# Designing a minibinder against a bacterial RES domain-containing protein

The target is a bacterial RES domain-containing protein: MRVYRISKAVHVATALSGQGAALYAGRWKSRGVRLAYMAGSAALAMLELLVHVDKEDAPTGLRLLSYELPDDAVQPLHALPPGWSALPYSPAVQAVGDRWIASGRSLALRVPSAVARHESNVLVNPGHARFAEIALVADETLTLDARLFA

The starting binder is: MRYLGRRLRRFFSRDPERAFRLARNAAFLSGADDIPSPEEILRALEEDPEYAAEFEREFEEYLRRR

Here is the predicted structure of the unmutated complex.
Amino acid sequence: MRVYRISKAVHVATALSGQGAALYAGRWKSRGVRLAYMAGSAALAMLELLVHVDKEDAPTGLRLLSYELPDDAVQPLHALPPGWSALPYSPAVQAVGDRWIASGRSLALRVPSAVARHESNVLVNPGHARFAEIALVADETLTLDARLFA
Amino acid sequence: MRYLGRRLRRFFSRDPERAFRLARNAAFLSGADDIPSPEEILRALEEDPEYAAEFEREFEEYLRRR
């Protein structure tokens, strides 16, 4: 399975560590939990960036990172809590990711995207025994098309 | 914000809205998957010197473009 992440050049070596994610709570996890948030497509990775950054201060020096995961290392989320896409984030949805990390049952978990409802993001557990099976297969300079800014 | 230089602390004082926008961008690119609150940003800058150093680099890039 191919998965994607947008990063700064300086962070490429640590992009999957989950250290930055642990500083904050997210949709799928509580604060203090390490995970790497990946997109199921390059277009989705760009959309996730665009909904979080302000156009007046758009970041530069972006890289599009492509990773390969073994298909059998990725489990789909089987039970989706009601209201999972709502803001503010639901404790029940955060508990899904927290329990998945603590269980160690898979290297990765495929979850729906709140940004593009028919697409998936892929959560990666950096502490999983199979973490070394993740391969960085491309690292490309990313320039956002000016027409993406309203 | 004991890990931030004087110029950056002064920037937070004079233009807090833009300072927090830059910090949100840095947080997302460092692995956050949410839009952190101003309180969460300030806590992270105080607790993590590597994050604070990254934010200072983003701030310096911002100043070069202006």
């Amino acid at each position: 399975m191919r998965v994607y992440r947008i990063s700064k050049a300086v962070h490429v070596a640590t992009a999957l560590s989950g250290q930055g994610a642990a500083l904050y709570a997210g949709r799928w996890k509580s604060r203090g939990v390490r995970l790497a948030y990946m997109a199921g497509s390059a277009a989705l990775a760009m959309l996730e960036l665009l909904v979080h950054v302000d156009k007046e201060d758009a970041p530069t020096g972006l890289r599009l990172l492509s990773y390969e995961l073994p298909d059998d290392a990725v489990q789909p989320l089987h039970a989706l809590p009601p209201g999972w896409s709502a803001l503010p984030y639901s404790p029940a949805v955060q508990a899904v990711g927290d329990r998945w990390i603590a269980s160690g049952r898979s290297l990765a978990l495929r979850v729906p995207s709140a940004v593009a409802r028919h697409e998936s993001n892929v959560l990666v557990n950096p502490g999983h025994a199979r973490f070394a099976e993740i391969a960085l297969v491309a690292d490309e300079t990313l320039t956002l098309d000016a027409r993406l800014f309203a | 914000m004991r890990y931030l230089g004087r110029r950056l602390r002064r920037f937070f004082s004079r233009d807090p809205e833009r300072a927090f926008r830059l910090a949100r961008n840095a947080a997302f690119l460092s692995g956050a998957d949410d839009i952190p609150s101003p309180e969460e940003i300030l806590r992270a800058l105080e607790e993590d010197p590597e994050y604070a150093a990254e934010f200072e680099r983003e701030f310096e890039e911002y100043l070069r473009r202006r």

All structures and binding outcomes here are predictions from computer models of the two proteins together, not measurements.

1. What does S30A do in the binder's second helix? Predicted binding is essentially unchanged. Ser30 only grazes target Arg5, His11, Gly20 and Ala21, and alanine still brushes Arg5 and Gly20, so the hydroxyl seems to contribute little. The starting design remains the current lead.

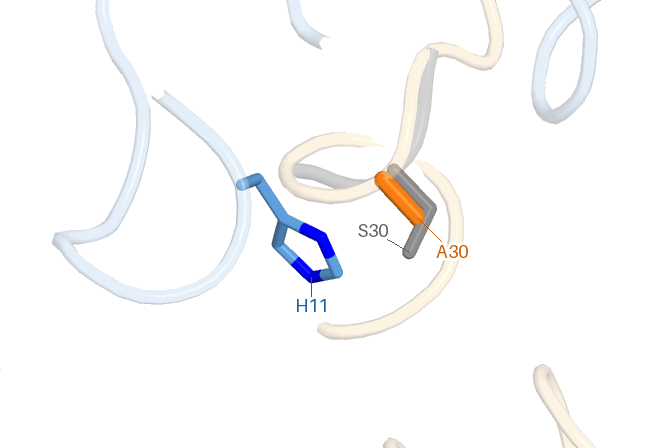
S30A near target His11, with the old side chain in gray, the new one in orange and the target in blue. Throughout, dashed lines are the polar contacts of just the one model drawn; a bond that most other predictions lack is treated as absent in the text.

2. Does I35L, in the loop after that helix, make a difference? Predicted affinity stays about the same, and the swap is dropped. Isoleucine and leucine both rest against target His52, which appears to accept either branching pattern in a hydrophobic side chain of this size.

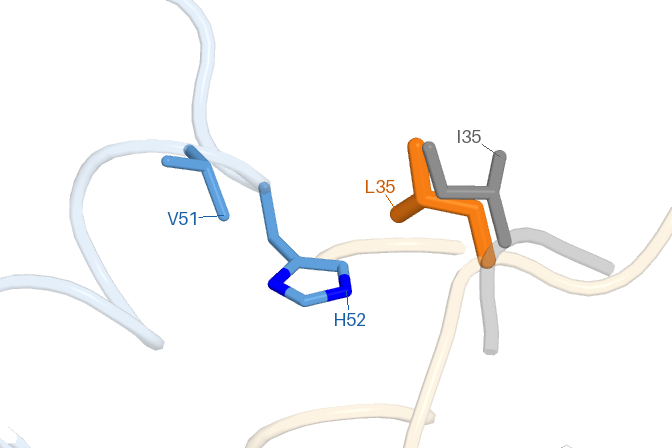
I35L beside target Val51 and His52.

3. How does Y62R fare in the fourth helix? The design is predicted to bind about as well as the current lead, which stays. Tyr62 hardly reaches target Asp57, whereas arginine forms a salt bridge with it and hydrogen bonds to the backbone of Asp57 and Ala58. Binder Glu61 loses its salt bridge to target Lys8, possibly cancelling the gain.

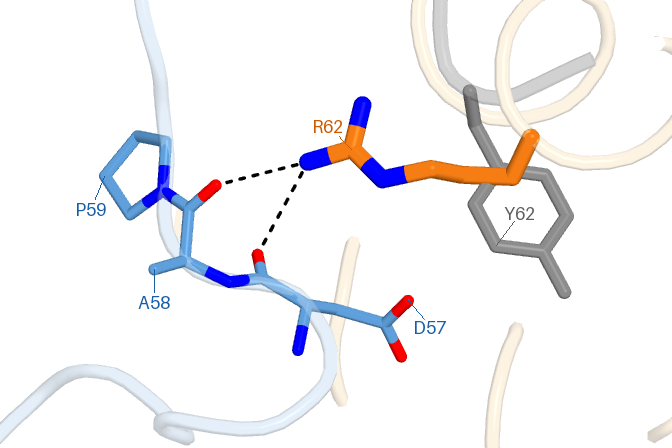
Y62R with target Asp57, Ala58 and Pro59.

4. What comes of L22Y+E40G, in the second and third helices? Predicted binding holds level, and neither swap is kept. Leu22 lies against target Asp57, but tyrosine finds no lasting partner, while glycine gives up most of Glu40's contact with target Tyr24. Salt bridges to target Lys8 also disappear. The contacts do not explain why these losses cost so little.

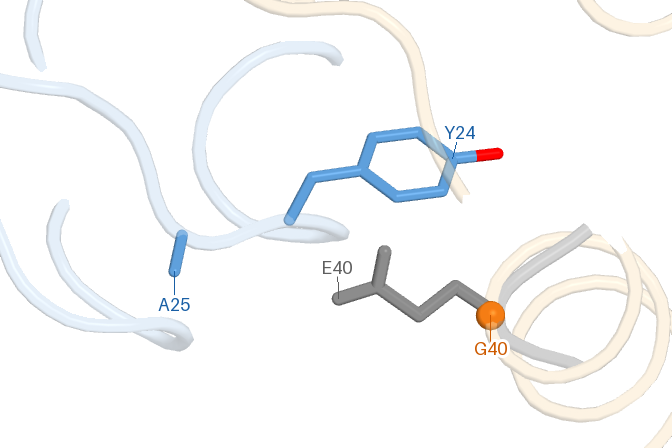
E40G next to target Tyr24 and Ala25.

5. What happens with D34G, in the loop between those helices? Predicted affinity increases, making this the current lead. Asp34 touches and hydrogen bonds to target Tyr89, whereas glycine only skims that area. However, the backbone of binder Asp33 gains a hydrogen bond to target His52. Glycine allows backbone angles that other residues resist, which may let the loop settle more comfortably.

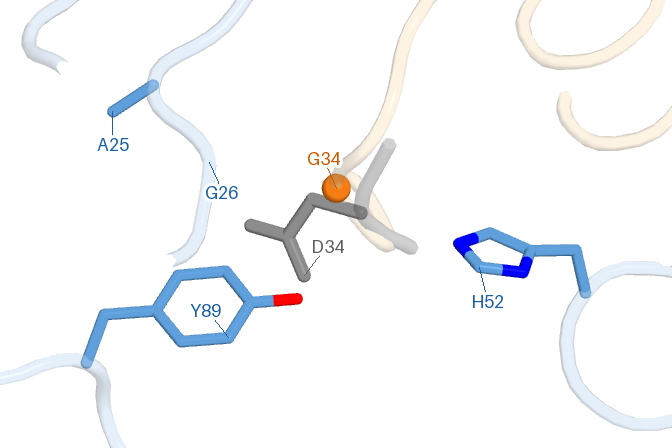
D34G among target Ala25, Gly26, His52 and Tyr89.

6. How does the same loop respond to A32L? The design is a poorer predicted binder, so Ala32 stays. Both side chains contact target Tyr24, but with leucine, binder Asp33 loses its backbone bond to target His52 and binder Arg21 its salt bridge to target Glu56. The added bulk may displace the loop.

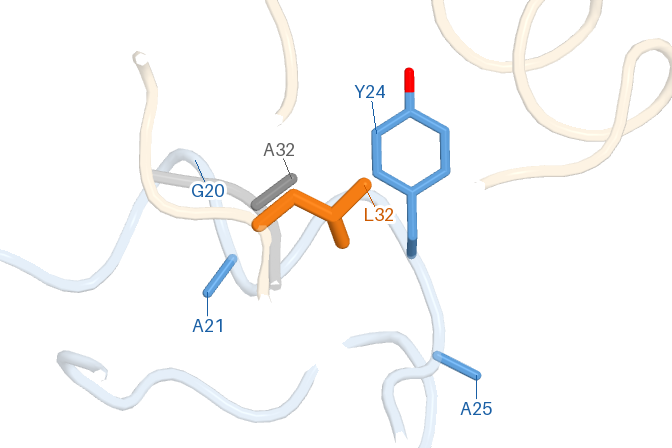
A32L with target Gly20, Ala21, Tyr24 and Ala25.

7. What is the effect of N25I+F28V in the second helix? Predicted binding is reduced, and the pair is discarded. Ile25 touches target Val53, Asp57 and Pro59 but cannot make asparagine's hydrogen bond to the Asp57 backbone. Phe28 spans target Glu48, Leu49, His52 and Val53, while the smaller valine reaches only His52. Either loss could be responsible.

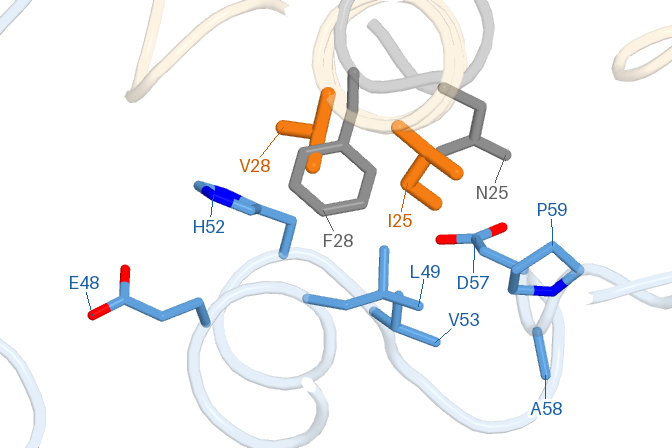
N25I+F28V facing target Glu48, Leu49, His52, Val53, Asp57 and Pro59.

8. Does Y62W shift the prediction? Predicted affinity is about the same, leaving the current lead in place. Tryptophan leans on target Asp57 and hydrogen bonds to it, where tyrosine makes only glancing contact. As with arginine, closer contact from binder position 62 seems to add little.

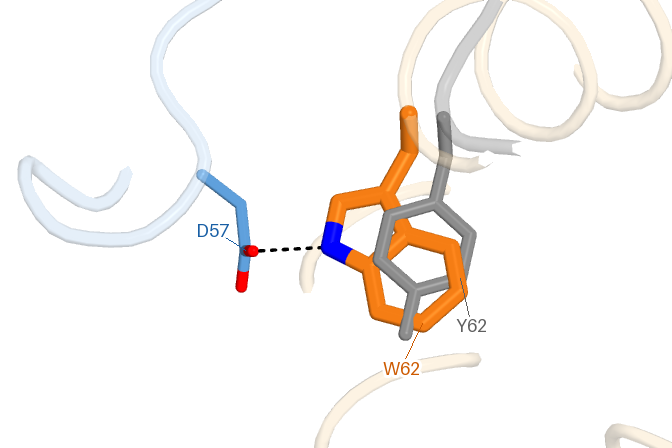
Y62W beside target Asp57.

9. What follows when S30E adds a negative charge? The design is predicted to bind no better or worse and is set aside. Glutamate keeps the backbone hydrogen bond that Ser30 makes to target Gly20 in the current lead, and its backbone also bonds to target Arg5. Neither bond uses the binder side chain, which may explain the tolerance here.

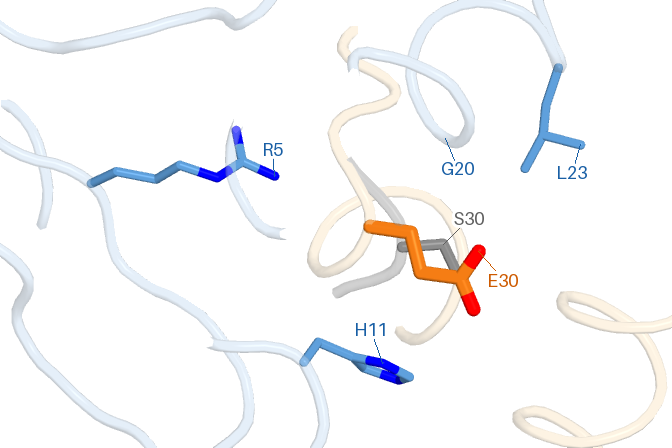
S30E with target Arg5, His11, Gly20 and Leu23.

10. Where does L29Q+Y51I, in the second and fourth helices, take the design? Predicted affinity decreases sharply, and both swaps are rejected. In the current lead, Leu29 sits against target Lys8 and Pro59, while Tyr51 covers target Leu23 and Tyr24 and hydrogen bonds to the latter. The altered binder cannot be placed reliably, so its contacts are unknown. Lost hydrophobic packing at either position is a plausible cause.

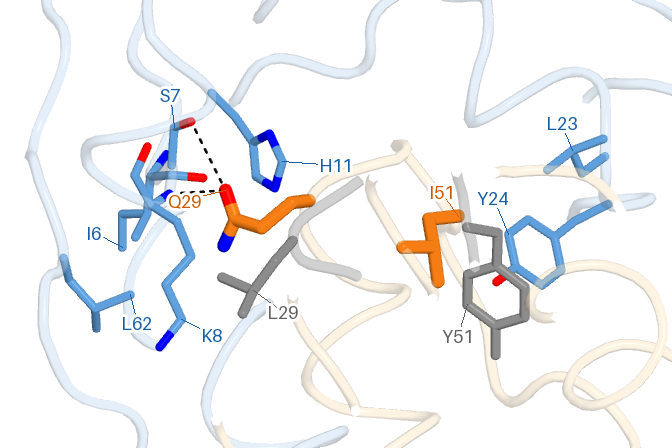
The L29Q+Y51I sites with target residues including Lys8, Leu23 and Tyr24.

11. What does R57A+E61D do to the fourth helix's contribution? Predicted binding is effectively unchanged, so the current lead stands. Alanine removes binder Arg57's faint contact with target Val10 and His11. Asp61 preserves glutamate's salt bridge to target Lys8 and adds a hydrogen bond to target Thr60, suggesting that either acid can serve.

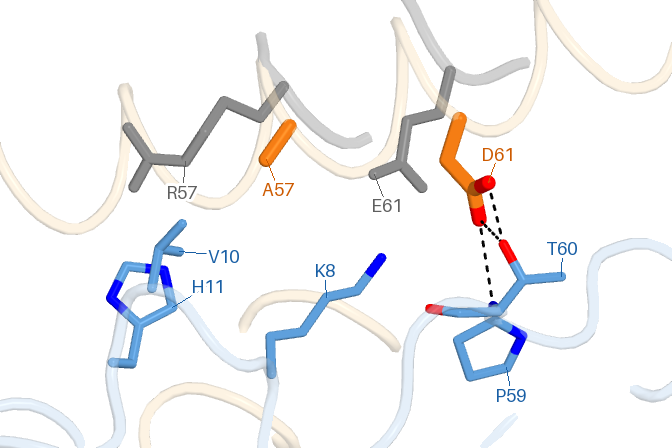
R57A+E61D near target Lys8, Val10, His11 and Thr60.

12. How does D48I play out in the loop before the fourth helix? The design is predicted to bind more weakly, and Asp48 stays. Both residues touch target Leu23, which might seem a natural partner for isoleucine. Yet hydrogen bonds from binder Arg43 to the Leu23 backbone and from binder Asp33 to target His52 vanish, perhaps outweighing new backbone bonds elsewhere.

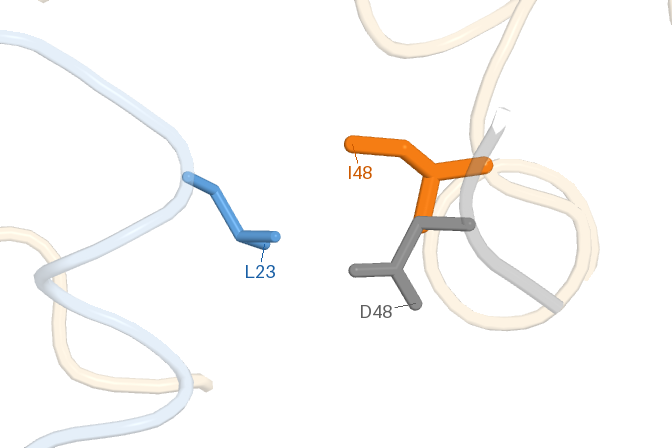
D48I against target Leu23.

13. Does the hydroxyl added by F28Y matter? Predicted binding is improved, and the swap joins D34G in the current lead. Tyrosine retains phenylalanine's packing with target Leu49, His52 and Val53, trades Glu48 for Arg5, and bonds to Arg5 through its backbone. The backbones of binder Leu29 and Ala32 gain bonds to target His11 and Arg5, respectively. The hydroxyl has no evident bonding partner, so it may act by reseating this segment.

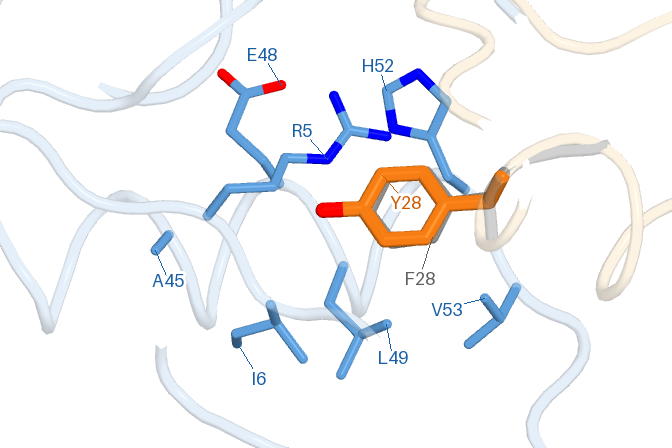
F28Y amid target Arg5, Glu48, Leu49, His52 and Val53.

14. What does A32M, with its flexible, unbranched side chain, bring? The result is a far poorer predicted binder and is not kept. Methionine extends alanine's contact with target Tyr24 to Gly20 and Leu23, but binder positions 28 and 32 both lose their backbone bonds to target Arg5. As with leucine, extra bulk appears to push the backbone away from its partners.

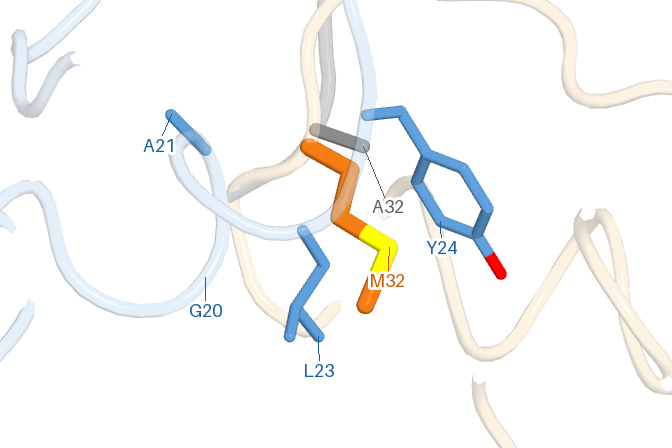
A32M alongside target Gly20, Ala21, Leu23 and Tyr24.

15. How do the neighboring loop swaps G31V+A32W fare? Predicted binding is greatly reduced, and the current lead is retained. Val31 presses on target Ala21 and Tyr24, where glycine makes little contact. Trp32 leaves alanine's place by Tyr24 for a patch including target Arg5, Tyr37 and Glu48, and the backbone bonds to Arg5 again disappear. Crowding is a likely cause, though the swaps cannot be judged separately.

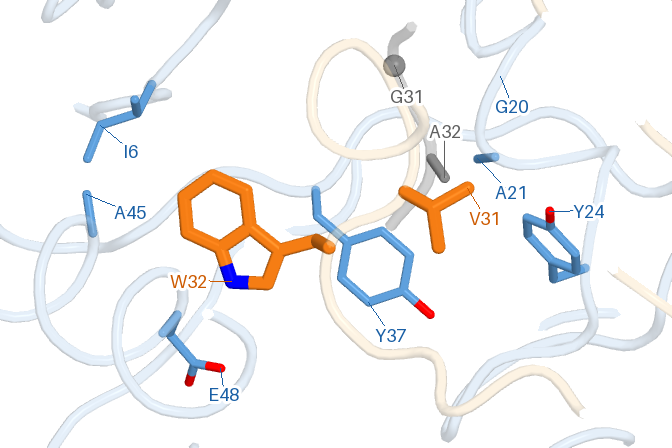
G31V+A32W, with the old binder overlaid on the new pose, near target Ala21, Tyr24, Tyr37 and Glu48.

16. What results from S30T+D33E, which adds a carbon to each side chain? The design is predicted to bind more tightly and becomes the current lead. Thr30, like serine, only brushes the target. Asp33 packs against target Tyr37, while Glu33 also reaches Gly26, Arg27, Trp28 and Leu35, hydrogen bonding to the backbone of Arg27 and Trp28. The longer reach plausibly brings its carboxylate to backbone NH groups, although neither swap is tested alone.

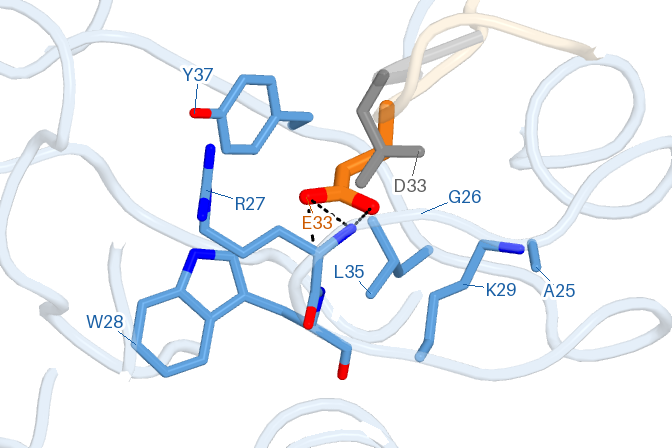
D33E with target Gly26, Arg27, Trp28, Leu35 and Tyr37.

17. What about P38D+E54A, in the third and fourth helices? Predicted affinity increases, and both swaps enter the current lead. Neither residue at position 38 holds a target contact, and alanine gives up Glu54's salt bridge to target Lys8 and hydrogen bond to target His11. Binder Arg57 and Arg65 gain packing with target Val10 and Thr60, respectively, but the contacts do not clearly explain the improvement.

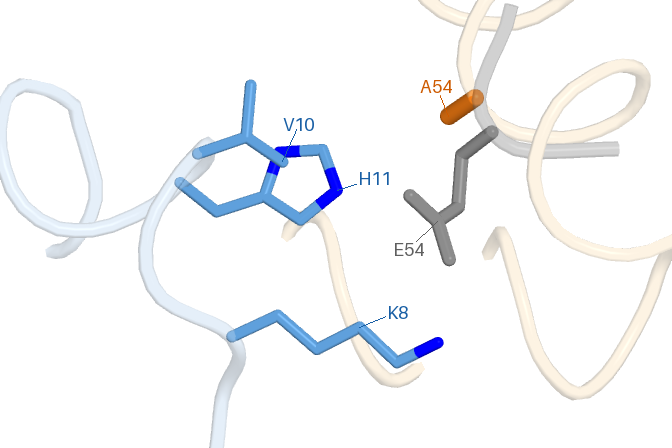
E54A near target Lys8, Val10 and His11.

18. How does the loop take to E33Y? This design is predicted to bind worse, so Glu33 remains. Tyrosine still touches target Arg27 and Tyr37, and it reaches His52 and hydrogen bonds to Glu48. It forfeits glutamate's bonds to the target backbone at Arg27 and Trp28, suggesting that this site prefers a long acidic side chain to a ring.

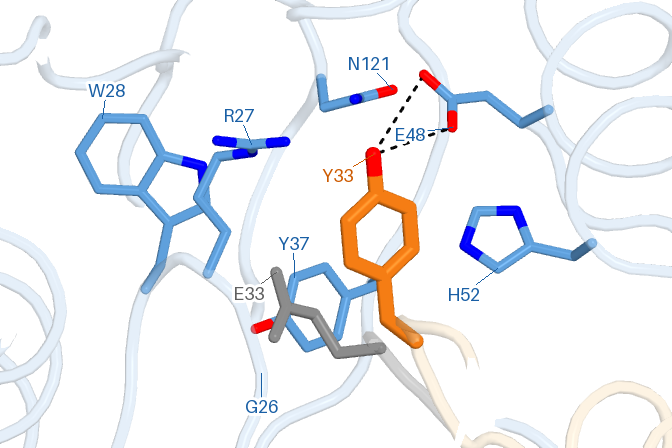
E33Y among target Arg27, Trp28, Tyr37, Glu48 and His52.

19. What does G31S+R43D do in that loop and the third helix? Predicted affinity decreases steeply, and the pair is dropped. Gly31 lies lightly against target Arg5, Gly20 and Ala21, whereas serine bonds to the backbone of target Ala15. Binder Arg43 packs against target Arg31 despite their like charges, yet aspartate forms no lasting contact. A distorted loop, the lost packing or both could be to blame.

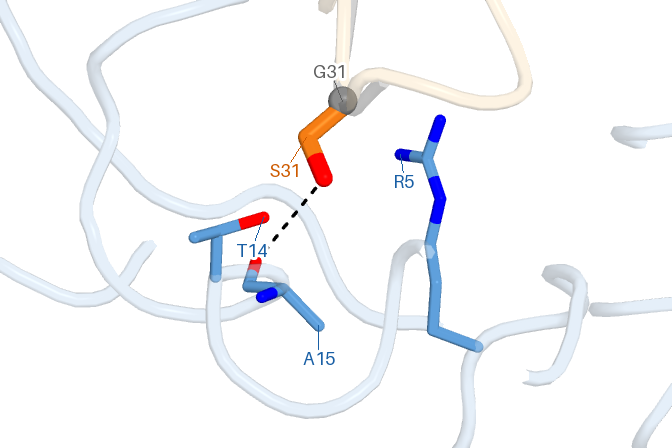
G31S with target Arg5, Thr14 and Ala15.

The best design overall is design 17, which carries F28Y+S30T+D33E+D34G+P38D+E54A. It is predicted to bind far better than the starting binder, and its interface is modeled with confidence.

Its sequence is: MRYLGRRLRRFFSRDPERAFRLARNAAYLTGAEGIPSDEEILRALEEDPEYAAAFEREFEEYLRRR

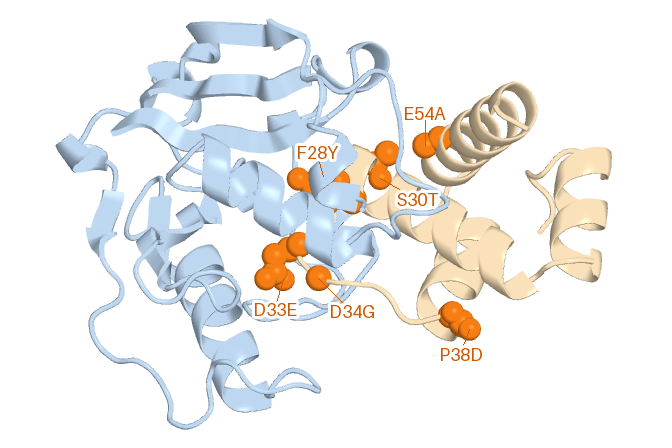
The whole final complex, with the target in pale blue, the binder in pale orange and the side chains that differ from the start as orange spheres.

The predictions favor a binder whose second helix and following loop fit closely against this target. Binder position 28 suits an aromatic ring, preferably tyrosine, against target Arg5, Leu49 and His52. Position 33 does best with glutamate, which reaches the target backbone at Arg27 and Trp28. Small residues are favored around it: alanine at 32, glycine at 34 and, judging only from paired swaps, glycine at 31.

Paired swaps also suggest keeping binder Asn25 for its bond to the backbone of target Asp57, hydrophobic Leu29 against target Lys8 and Pro59, Arg43 against target Arg31, and aromatic Tyr51 over target Leu23 and Tyr24. Acids at binder positions 58 and 61 pair with target Lys8, though those bridges can be lost with little predicted effect. Binder positions 30, 35 and 62 tolerate the alternatives tried. The predictions argue against bulk at position 32, isoleucine in place of Asp48, and added side-chain contact that costs the binder its backbone hydrogen bonds to target Arg5.